The target is a KilA-N domain-containing protein from Bacteroidota, and the sequence used may cover just one domain of it. Its binding site spans helices, strands and loops, with hydrophobic side chains set among polar and charged ones.

Target sequence: MEHIFQYNNQNITFQLGNGDVMVNATQMAKPFGKTTKDYLKTQSTNELLQALSSRRKILLTDLVVVTNGGSNPGTWMHEDIALDFAQWLSIDFKLWCND

The starting binder is an antibody Fv: VH: QVQLVQSGAEVKKPGSSVKVSCKASGGSLYNHLISWVRQAPGQGLEWMGWILQALFMTNYAQKFQGRVIITADESSNTAYMELNSLKSEDTAVYYCAKPSKDSDSKDEPSSYNDADIWGQGTMVTVSS VL: DIVLTQTPLSLPVSLGDQASISCRSSQSLPTYNGNANLHWYLQKPGQSPKLLIYKASIRLSGVPDRFSGSGSGTDFTLKISRVEAEDLGVYFCSQIAALDPPTFGAGTKLELK

Backbone model:
């Protein structure tokens, strides 16, 4: 259930699970020299995650999953937060993800 | 499997503070919601707060807001609950608890607070 | 906050009896993948609570099949088909959801007559 798309010669892995899409945010962030921890530390991200969890009935630990092993380790983000993360990374990347 | 071992019993005076530790073995606390729950003698269970270290989030029950501080240390795999300005009604057994979610990604009990794994409890007695 | 009201507060039984414990929430509990995040615990004297049933109806591995949970919305029930001595203790329901602070019922003491 893995799909791989490329952006600026970087593989970005998507995983379909239980009808929802998870994207490897560690891979997304690499072309921009940014980290998922820096995004997750912000108050605005905290508020967004809690609002999404509340409104969409998605557990916080299902919105953001940290893995240390397997083929694609890193921080995985649920599709409902991934677009916001893309905006945080850059406007050009956000437009790419919208397409 | 995962075990949670808490610090030992404490006797405290009113107005002081207590810090209870909860060390995990056999699994990481980092990506899990770790809850703190207390039980006064002969009483029911009362949720105090939780920490989700991977998301840099804490949440406190309104009753304890301003008096409780929940923290965690990834390197020692230990969570902490500090309760300040102790009163006699704070006499209770304090528990840390963790969901079973990390046992397998295929297991469908994916509730944050389906606390499956509990520490042994820490008795805190507040008396003059 | 969501208030959970358990009935009865004390349930005297003989071994081999069927037992039934009710948990009513002050608001309809939200569902996640079709199940409410309503859980049942047993606490024996001097011990930490033990999870028995999660998401209203799913038995934790190792819990005997004489335990069953049911319900949705505001009304939830734990049943024990044949009470054994090891089943004695205090039963708590809890609700744990993304929307509201976790809460617990006051408990139901299952005890011998």
């Amino acid at each position: 259930m893995e799909h791989i798309f490329q952006y600026n010669n970087q593989n970005i892995t998507f995983q379909l699970g239980n009808g929802d899409v998870m994207v490897n945010a560690t891979q997304m962030a690499k072309p921009f020299g940014k980290t998922t921890k820096d995004y997750l530390k912000t108050q605005s991200t905290n508020e967004l995650l809690q609002a999404l969890s509340s409104r969409r009935k998605i557990l916080l630990t299902d919105l953001v999953v940290v893995t240390n092993g397997g083929s694609n380790p890193g921080t995985w983000m649920h599709e409902d937060i991934a677009l916001d993360f893309a905006q945080w990374l850059s406007i050009d990347f956000k437009l790419w993800c919208n397409d | 499997q995962v075990q949670l071992v808490q610090s030992g019993a404490e006797v405290k005076k009113p107005g002081s503070s207590v810090k209870v530790s909860c060390k995990a073995s056999g699994g990481s606390l980092y990506n899990h919601l770790i809850s703190w729950v207390r039980q006064a003698p002969g009483q029911g269970l009362e949720w105090m707060g939780w920490i989700l270290q991977a998301l840099f989030m804490t949440n406190y029950a309104q009753k304890f807001q301003g008096r409780v501080i929940i923290t965690a240390d990834e390197s020692s795999n230990t969570a902490y609950m500090e309760l300040n300005s102790l009163k006699s009604e704070d006499t209770a057994v304090y528990y840390c608890a963790k969901p079973s979610k990390d046992s397998d990604s295929k297991d469908e009990p994916s509730s944050y607070n389906d606390a499956d794994i509990w520490g042994q409890g820490t008795m805190v007695t507040v008396s003059s | 906050d969501i208030v959970l009201t358990q009935t009865p507060l004390s349930l005297p039984v003989s071994l081999g009896d069927q037992a039934s414990i009710s948990c009513r929430s002050s608001q309809s509990l939200p569902t996640y993948n079709g199940n409410a995040n309503l859980h049942w615990y047993l606490q024996k004297p001097g011990q930490s609570p033990k999870l028995l049933i999660y998401k209203a109806s799913i038995r934790l591995s190792g819990v005997p099949d004489r335990f069953s949970g049911s319900g949705s919305g505001t009304d939830f029930t734990l049943k024990i088909s044949r009470v054994e001595a090891e089943d004695l203790g205090v039963y708590f329901c809890s609700q744990i959801a993304a929307l509201d602070p976790p809460t617990f019922g006051a408990g139901t003491k299952l005890e011998l007559k």

All structures and changes in binding described here are computed, and none has been measured. Numbering runs sequentially along each chain; binder residues carry VH or VL, and unprefixed residues are the target's.

At the outset, CDR-H2 lays VH Leu55, VH Phe56 and VH Met57 over a patch formed by Leu40, Leu49, Leu60 and Val64, while the VL loops meet the stretch from Ser53 to Leu59. Each candidate is compared with the parent sequence, meaning the best design so far, and its swaps are carried forward only where stated.

The first candidate pairs VH N31L in CDR-H1 with VH S110T in CDR-H3 and is expected to be a weaker binder. VH Leu31 rests on Val66 as the asparagine did, and VH Thr110 only grazes the target. Extra packing appears at Thr61, Gln15 and Trp76, so the contacts do not explain the decline.

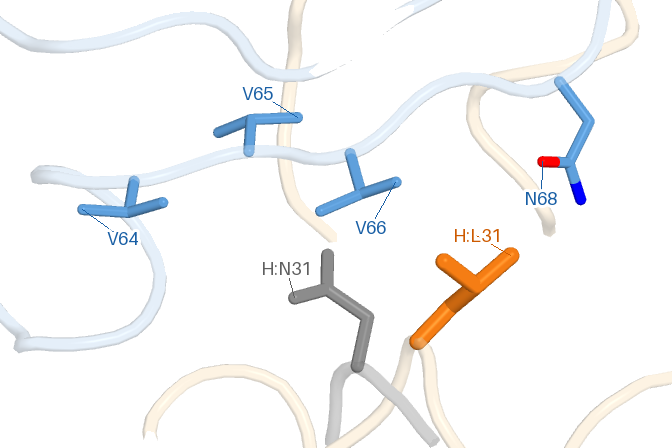
VH N31L beside Val64, Val65, Val66 and Asn68, with the old side chain gray, the new one orange and target residues blue. In every panel, a dashed line is a polar contact in that particular model; only those that persist from model to model count as bonds in the text.

With VH F56P and, in CDR-H3, VH S111L, the modelled interaction gets weaker. Proline gives up the ring's packing against Leu40 and Lys41, and the binder adopts a different pose, with VH Leu111 on Val64. Losing the ring or constraining the CDR-H2 backbone may outweigh that new contact.

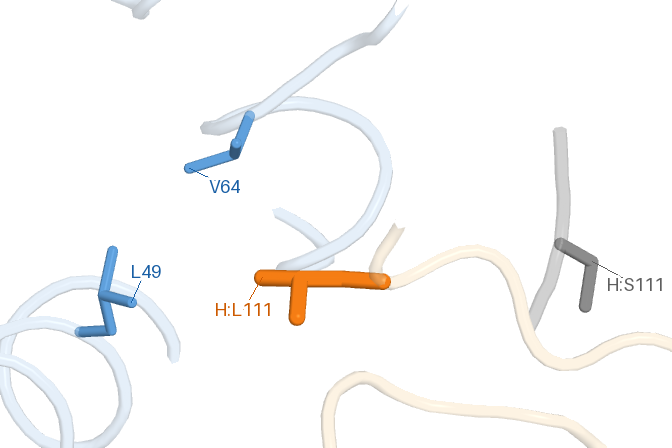
VH S111L near Leu49 and Val64, with the old binder overlaid on the new pose.

VH F56Y with VH Y112A is predicted to be neutral. VH Tyr56 keeps Leu40 and Lys41 and also reaches Lys37, suggesting that either aromatic ring can lie along the lysines' hydrocarbon stems. VH position 112, in CDR-H3, only brushes Leu59 before and after.

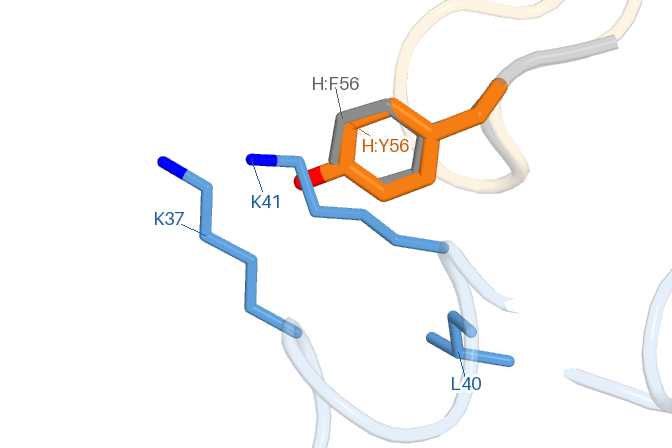
VH F56Y among Lys37, Leu40 and Lys41.

A candidate carrying VH M57L and VL Y32D is far less likely to bind, by the model. In the parent sequence, VH Met57 spans Asn46, Leu49, Gln50 and Leu60, while VL Tyr32 in CDR-L1 covers Lys57, Ile58 and Leu59. The variant cannot be placed reliably. Branched leucine may fit poorly where flexible methionine lay, or aspartate may suit the hydrophobic neighbours badly.

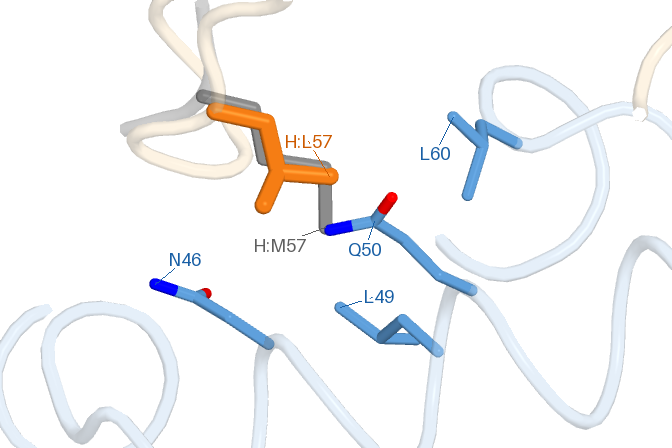
VH M57L with Asn46, Leu49, Gln50 and Leu60.

VH L55W plus VL A98S is far inferior by the score. VH Leu55 had nestled among Leu40, Leu49, Leu60 and Val64, and VL Ala98 in CDR-L3 had met Ser53. No dependable pose emerges. Tryptophan is plausibly too bulky for the patch, although the serine may contribute.

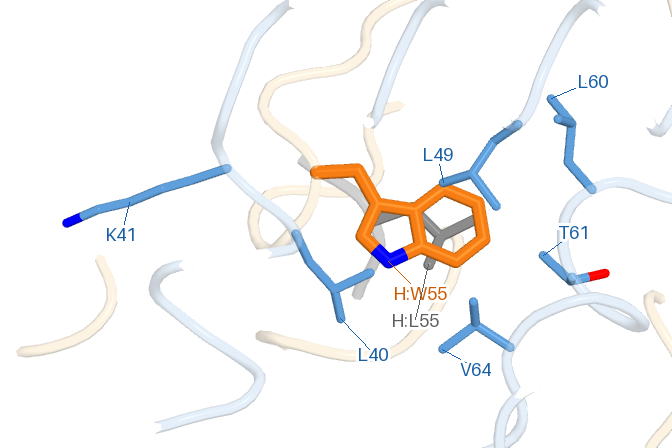
VH L55W with Leu40, Leu49, Leu60 and Val64.

Two arginines, VH S111R and VL P30R, are predicted to be deleterious. VH Arg111 finds no lasting partner. In CDR-L1, the proline's packing on Lys57 dwindles to a glancing contact, and VL Tyr32 loses Leu59. A positive charge beside Lys57, or a looser loop, could be responsible.

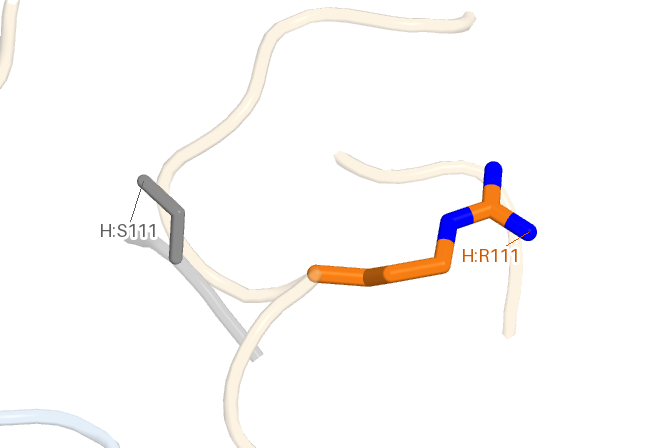
VH S111R, with the old binder overlaid on the new pose and no target residue close enough to draw.

VH A54L with VH D107F is expected to give a stronger binder, and this becomes the parent sequence. In CDR-H2, VH Leu54 packs against Val64 and Val66, where alanine hardly reached the target. In CDR-H3, an aspartate without a stable partner gives way to a ring lying on Gln15, Met22, Val65 and Trp76. Both swaps cover largely nonpolar strand surface, so either or both may supply the gain.

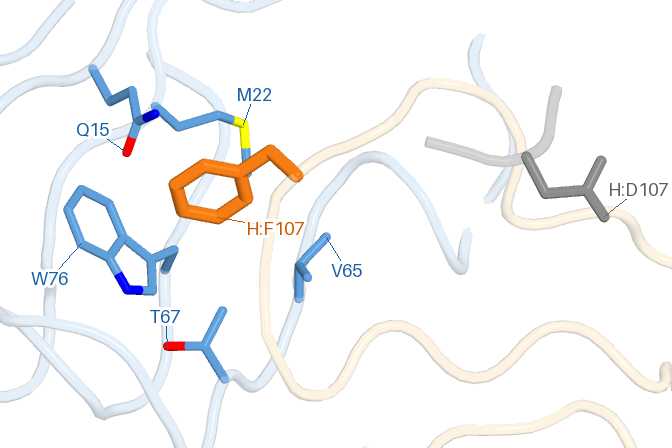
VH D107F against Gln15, Met22, Val65 and Trp76, with the old binder overlaid on the new pose.

After VH L54P and VL Y32L, the modelled interaction gets much weaker. VH Pro54 retains Val66 but loses Val64, and VL Leu32 merely skims Lys57, where tyrosine covered Lys57 through Leu59. Thinner packing in both chains probably matters, and proline may also strain CDR-H2.

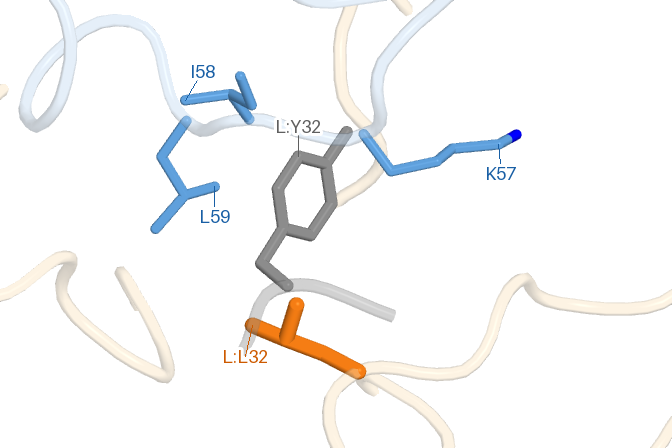
VL Y32L beside Lys57, Ile58 and Leu59.

The candidate with VH F56S and VH D104R is inferior by the score. Serine cannot reproduce the ring's packing on Lys37, Leu40 and Lys41, and VH Trp50 loses Leu60. VH position 104 in CDR-H3 has no persistent contact as either residue, which points toward the missing ring as the cause.

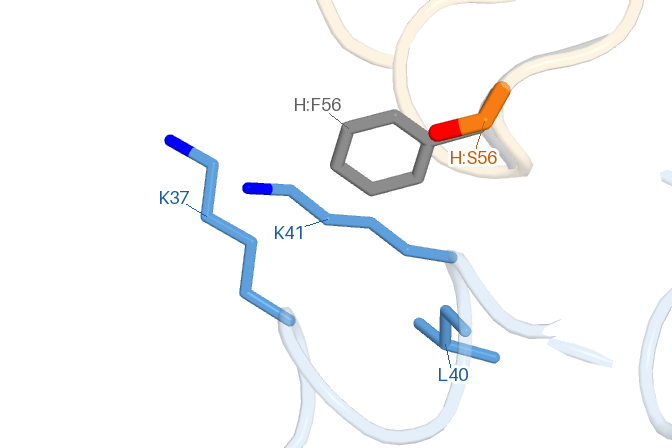
VH F56S beside Lys37, Leu40 and Lys41.

VH L55D together with VL L99Y is predicted to be strongly deleterious. The VH leucine had filled the hydrophobic patch, and the VL leucine, in CDR-L3, had lain against Gln50 and Ser54. The new pose is too uncertain to read, but the cost of burying a carboxylate among leucines is a likely reason.

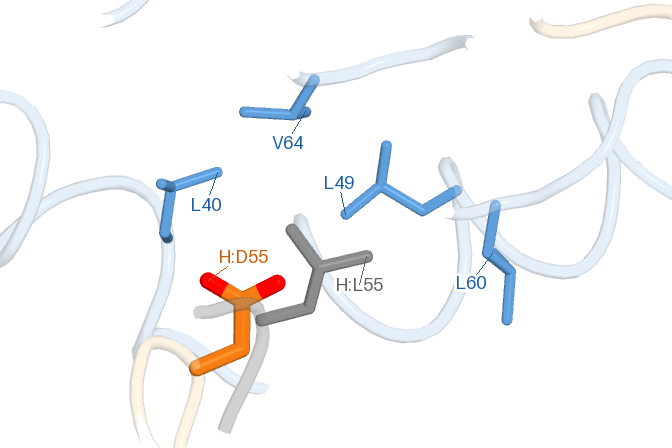
VH L55D among Leu40, Leu49, Leu60 and Val64, with the variant overlaid on the earlier pose.

Combining VH L54I and VL Y32W makes the Fv less likely to bind, by the model. Tryptophan keeps the tyrosine's partners, Lys57, Ile58 and Leu59, while isoleucine holds Val66 but lets go of Val64. Branching nearer the backbone may shorten its reach, though a poorer fit of the larger VL ring is also possible.

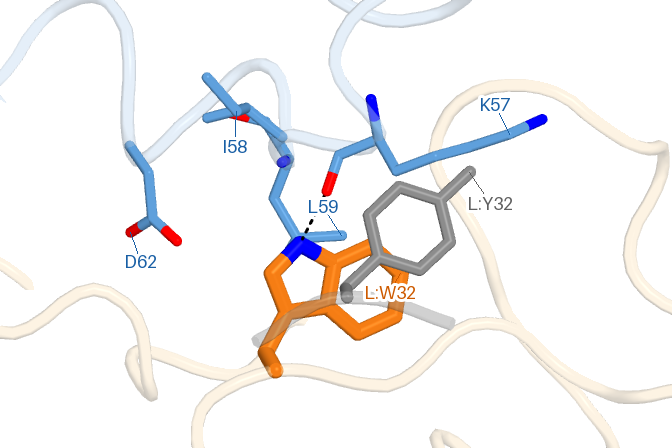
VL Y32W with Lys57, Ile58, Leu59 and Asp62.

Two prolines, VH K106P and VL A98P, are predicted to be beneficial, and both enter the parent sequence. In CDR-H3, a lysine that only grazed Thr67 becomes a compact ring on Gln15, Met22 and Trp76. VL Pro98 settles against Lys57, Ile58 and Leu59, where alanine had little contact. The interface also rearranges: VH Asp102 hydrogen-bonds to Asn68, VH Phe107 trades Val65 for Leu16, VH Leu52 leaves Thr61 and VH Leu54 leaves Val64. The prolines may help through both nonpolar packing and stiffer loops.

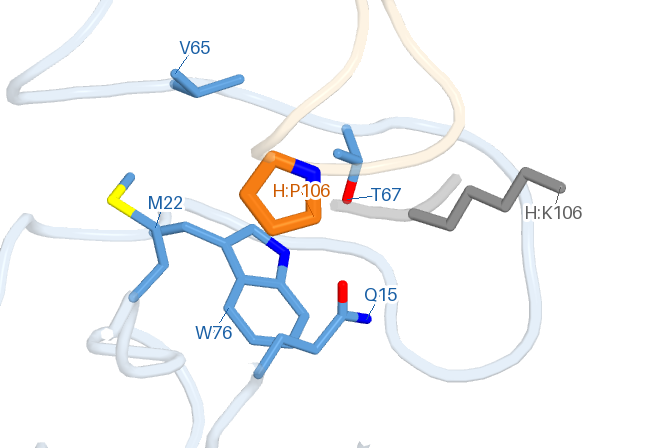
VH K106P near Gln15, Met22, Thr67 and Trp76, with the old binder overlaid on the new pose.

VH F56S, VH S100N and VH D104R together are expected to make a weaker binder. VH Arg104 forms a salt bridge with Asp62, packs against Val65 and hydrogen-bonds to Thr61 and Thr67, while VH position 100 in CDR-H3 stays off the target. However, the ring's packing on Lys37, Leu40 and Lys41 disappears, VH Pro106 loses Gln15, and VL Tyr32 loses a hydrogen bond it had to Asp20. The new polar contacts apparently cannot offset these losses.

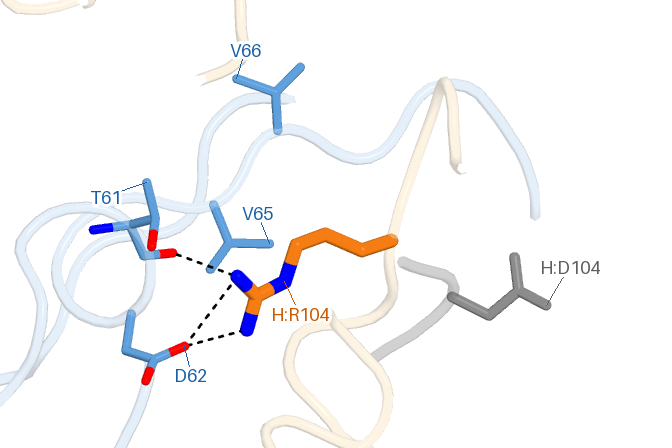
VH D104R near Thr61, Asp62 and Val65, with the old binder overlaid on the new pose.

VH S103R with VL P30V leaves the modelled interaction about the same. In CDR-H3, serine had only skirted Val65 through Gly69, whereas arginine makes a salt bridge to Asp62, hydrogen-bonds to the Thr61 backbone and lies on Val65. VL Val30 drops a faint contact with Lys57, and VL Tyr32 stops packing on Asp62, so gains and losses may cancel.

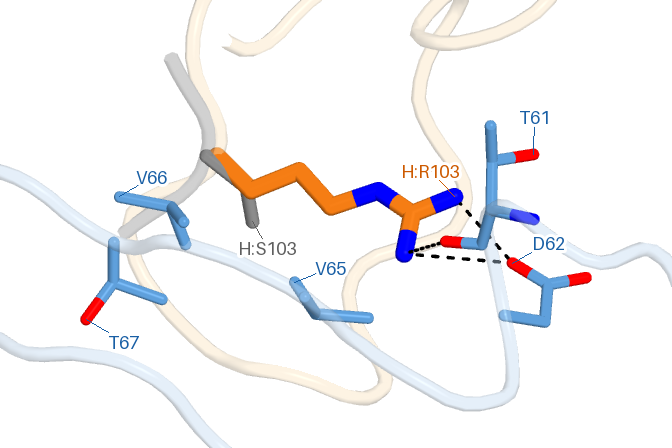
VH S103R beside Thr61, Asp62 and Val65.

Pairing VH S103R with VL Y32D is predicted to be neutral. The arginine makes the same contacts. VL Asp32 gives up the tyrosine's hold on Asp20, Ile58 and Asp62 and brings a like charge close to Asp62, while VL Asn33 gains a hydrogen bond to Asn18. The added contacts may compensate for an unfavorable aspartate.

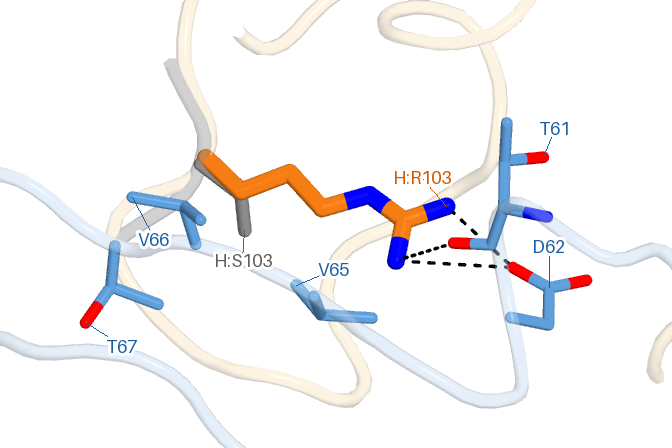
VH S103R with Thr61, Asp62, Val65, Val66 and Thr67.

The candidate bearing VH L55Q, VH F56L and VH D104S is expected to be a much weaker binder. VH Gln55 stays in the patch and hydrogen-bonds with Asn46 and Leu60, but loses Leu40. VH Leu56 keeps only Lys41, and VH Ser104 remains as peripheral as the aspartate. Uncovering Leu40 and putting an amide in a nonpolar hollow probably cost more than the hydrogen bonds return.

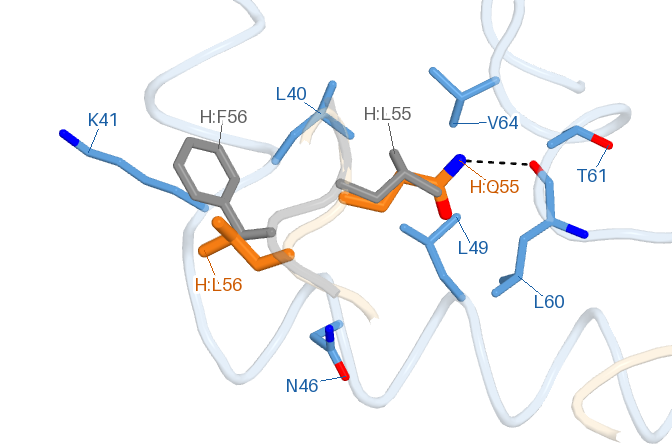
VH L55Q and VH F56L among Leu40, Lys41, Asn46, Leu49, Leu60 and Val64.

VH S103R, VH D104R and VL L99N together are superior by the score, and all are kept. VH Arg103 again engages Thr61, Asp62 and Val65, and adds a backbone-to-backbone hydrogen bond with Asn68. VH Arg104 only brushes Thr67, Gly69 and Gly70. VL Asn99 preserves the leucine's packing on Ser54 while hydrogen-bonding to its side chain and backbone, and VL Asn33 bonds to Asn18. Since earlier candidates with VH S103R were neutral, the polar match at Ser54 may contribute, but no swap is isolated.

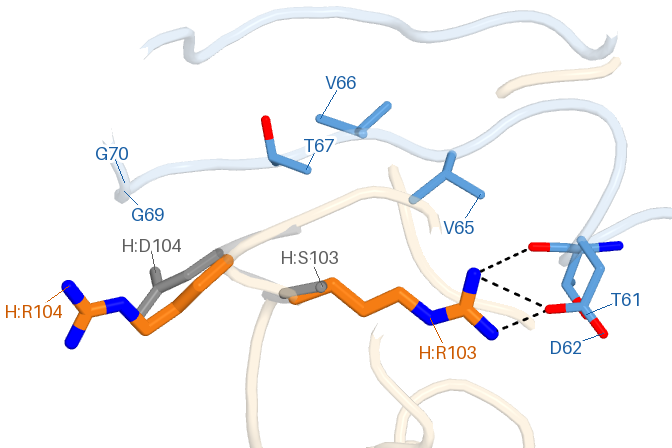
VH S103R and VH D104R near Thr61, Asp62, Val65, Thr67, Gly69 and Gly70.

This candidate is the best overall and is predicted to bind far more strongly than the starting Fv, with a confidently modelled interface. It carries VH A54L, S103R, D104R, K106P and D107F, along with VL A98P and L99N.

Final sequence: VH: QVQLVQSGAEVKKPGSSVKVSCKASGGSLYNHLISWVRQAPGQGLEWMGWILQLLFMTNYAQKFQGRVIITADESSNTAYMELNSLKSEDTAVYYCAKPSKDRRSPFEPSSYNDADIWGQGTMVTVSS VL: DIVLTQTPLSLPVSLGDQASISCRSSQSLPTYNGNANLHWYLQKPGQSPKLLIYKASIRLSGVPDRFSGSGSGTDFTLKISRVEAEDLGVYFCSQIAPNDPPTFGAGTKLELK

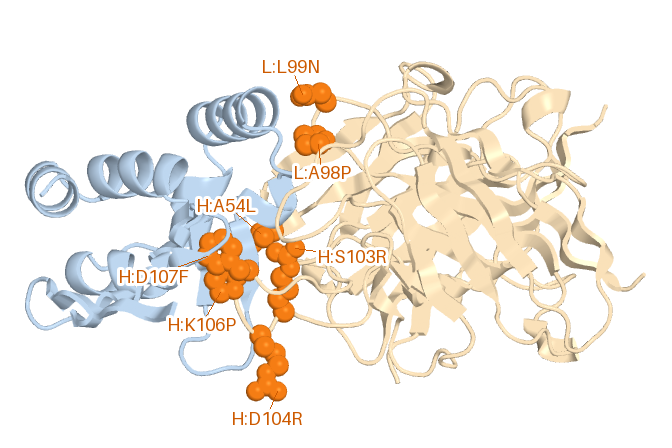
The whole final complex, with the target pale blue, the binder pale orange and side chains that differ from the start as orange spheres.

The predictions favor a binder that covers two hydrophobic areas, though every preference is inferred from swaps made in combination. At the patch around Leu40, Leu49, Leu60 and Val64, they favor leucine at VH 55, phenylalanine or tyrosine at VH 56 and methionine at VH 57, with leucine at VH 54 reaching Val66. On the strand face around Gln15, Met22 and Trp76, they favor proline at VH 106 and phenylalanine at VH 107 over charged residues.

Around those areas, the model prefers proline at VL 98 against Lys57 through Leu59, asparagine at VL 99 for Ser54, and arginine at VH 103 facing Asp62. Tyrosine is the safest choice at VL 32, although aspartate is tolerated there alongside VH Arg103.

The predictions argue against bulky, charged or polar residues at VH 55, against removing the aromatic ring at VH 56, and against proline or isoleucine at VH 54. In these models, extra salt bridges and hydrogen bonds accompany a gain only when the hydrophobic packing of VH 55 and VH 56 stays intact.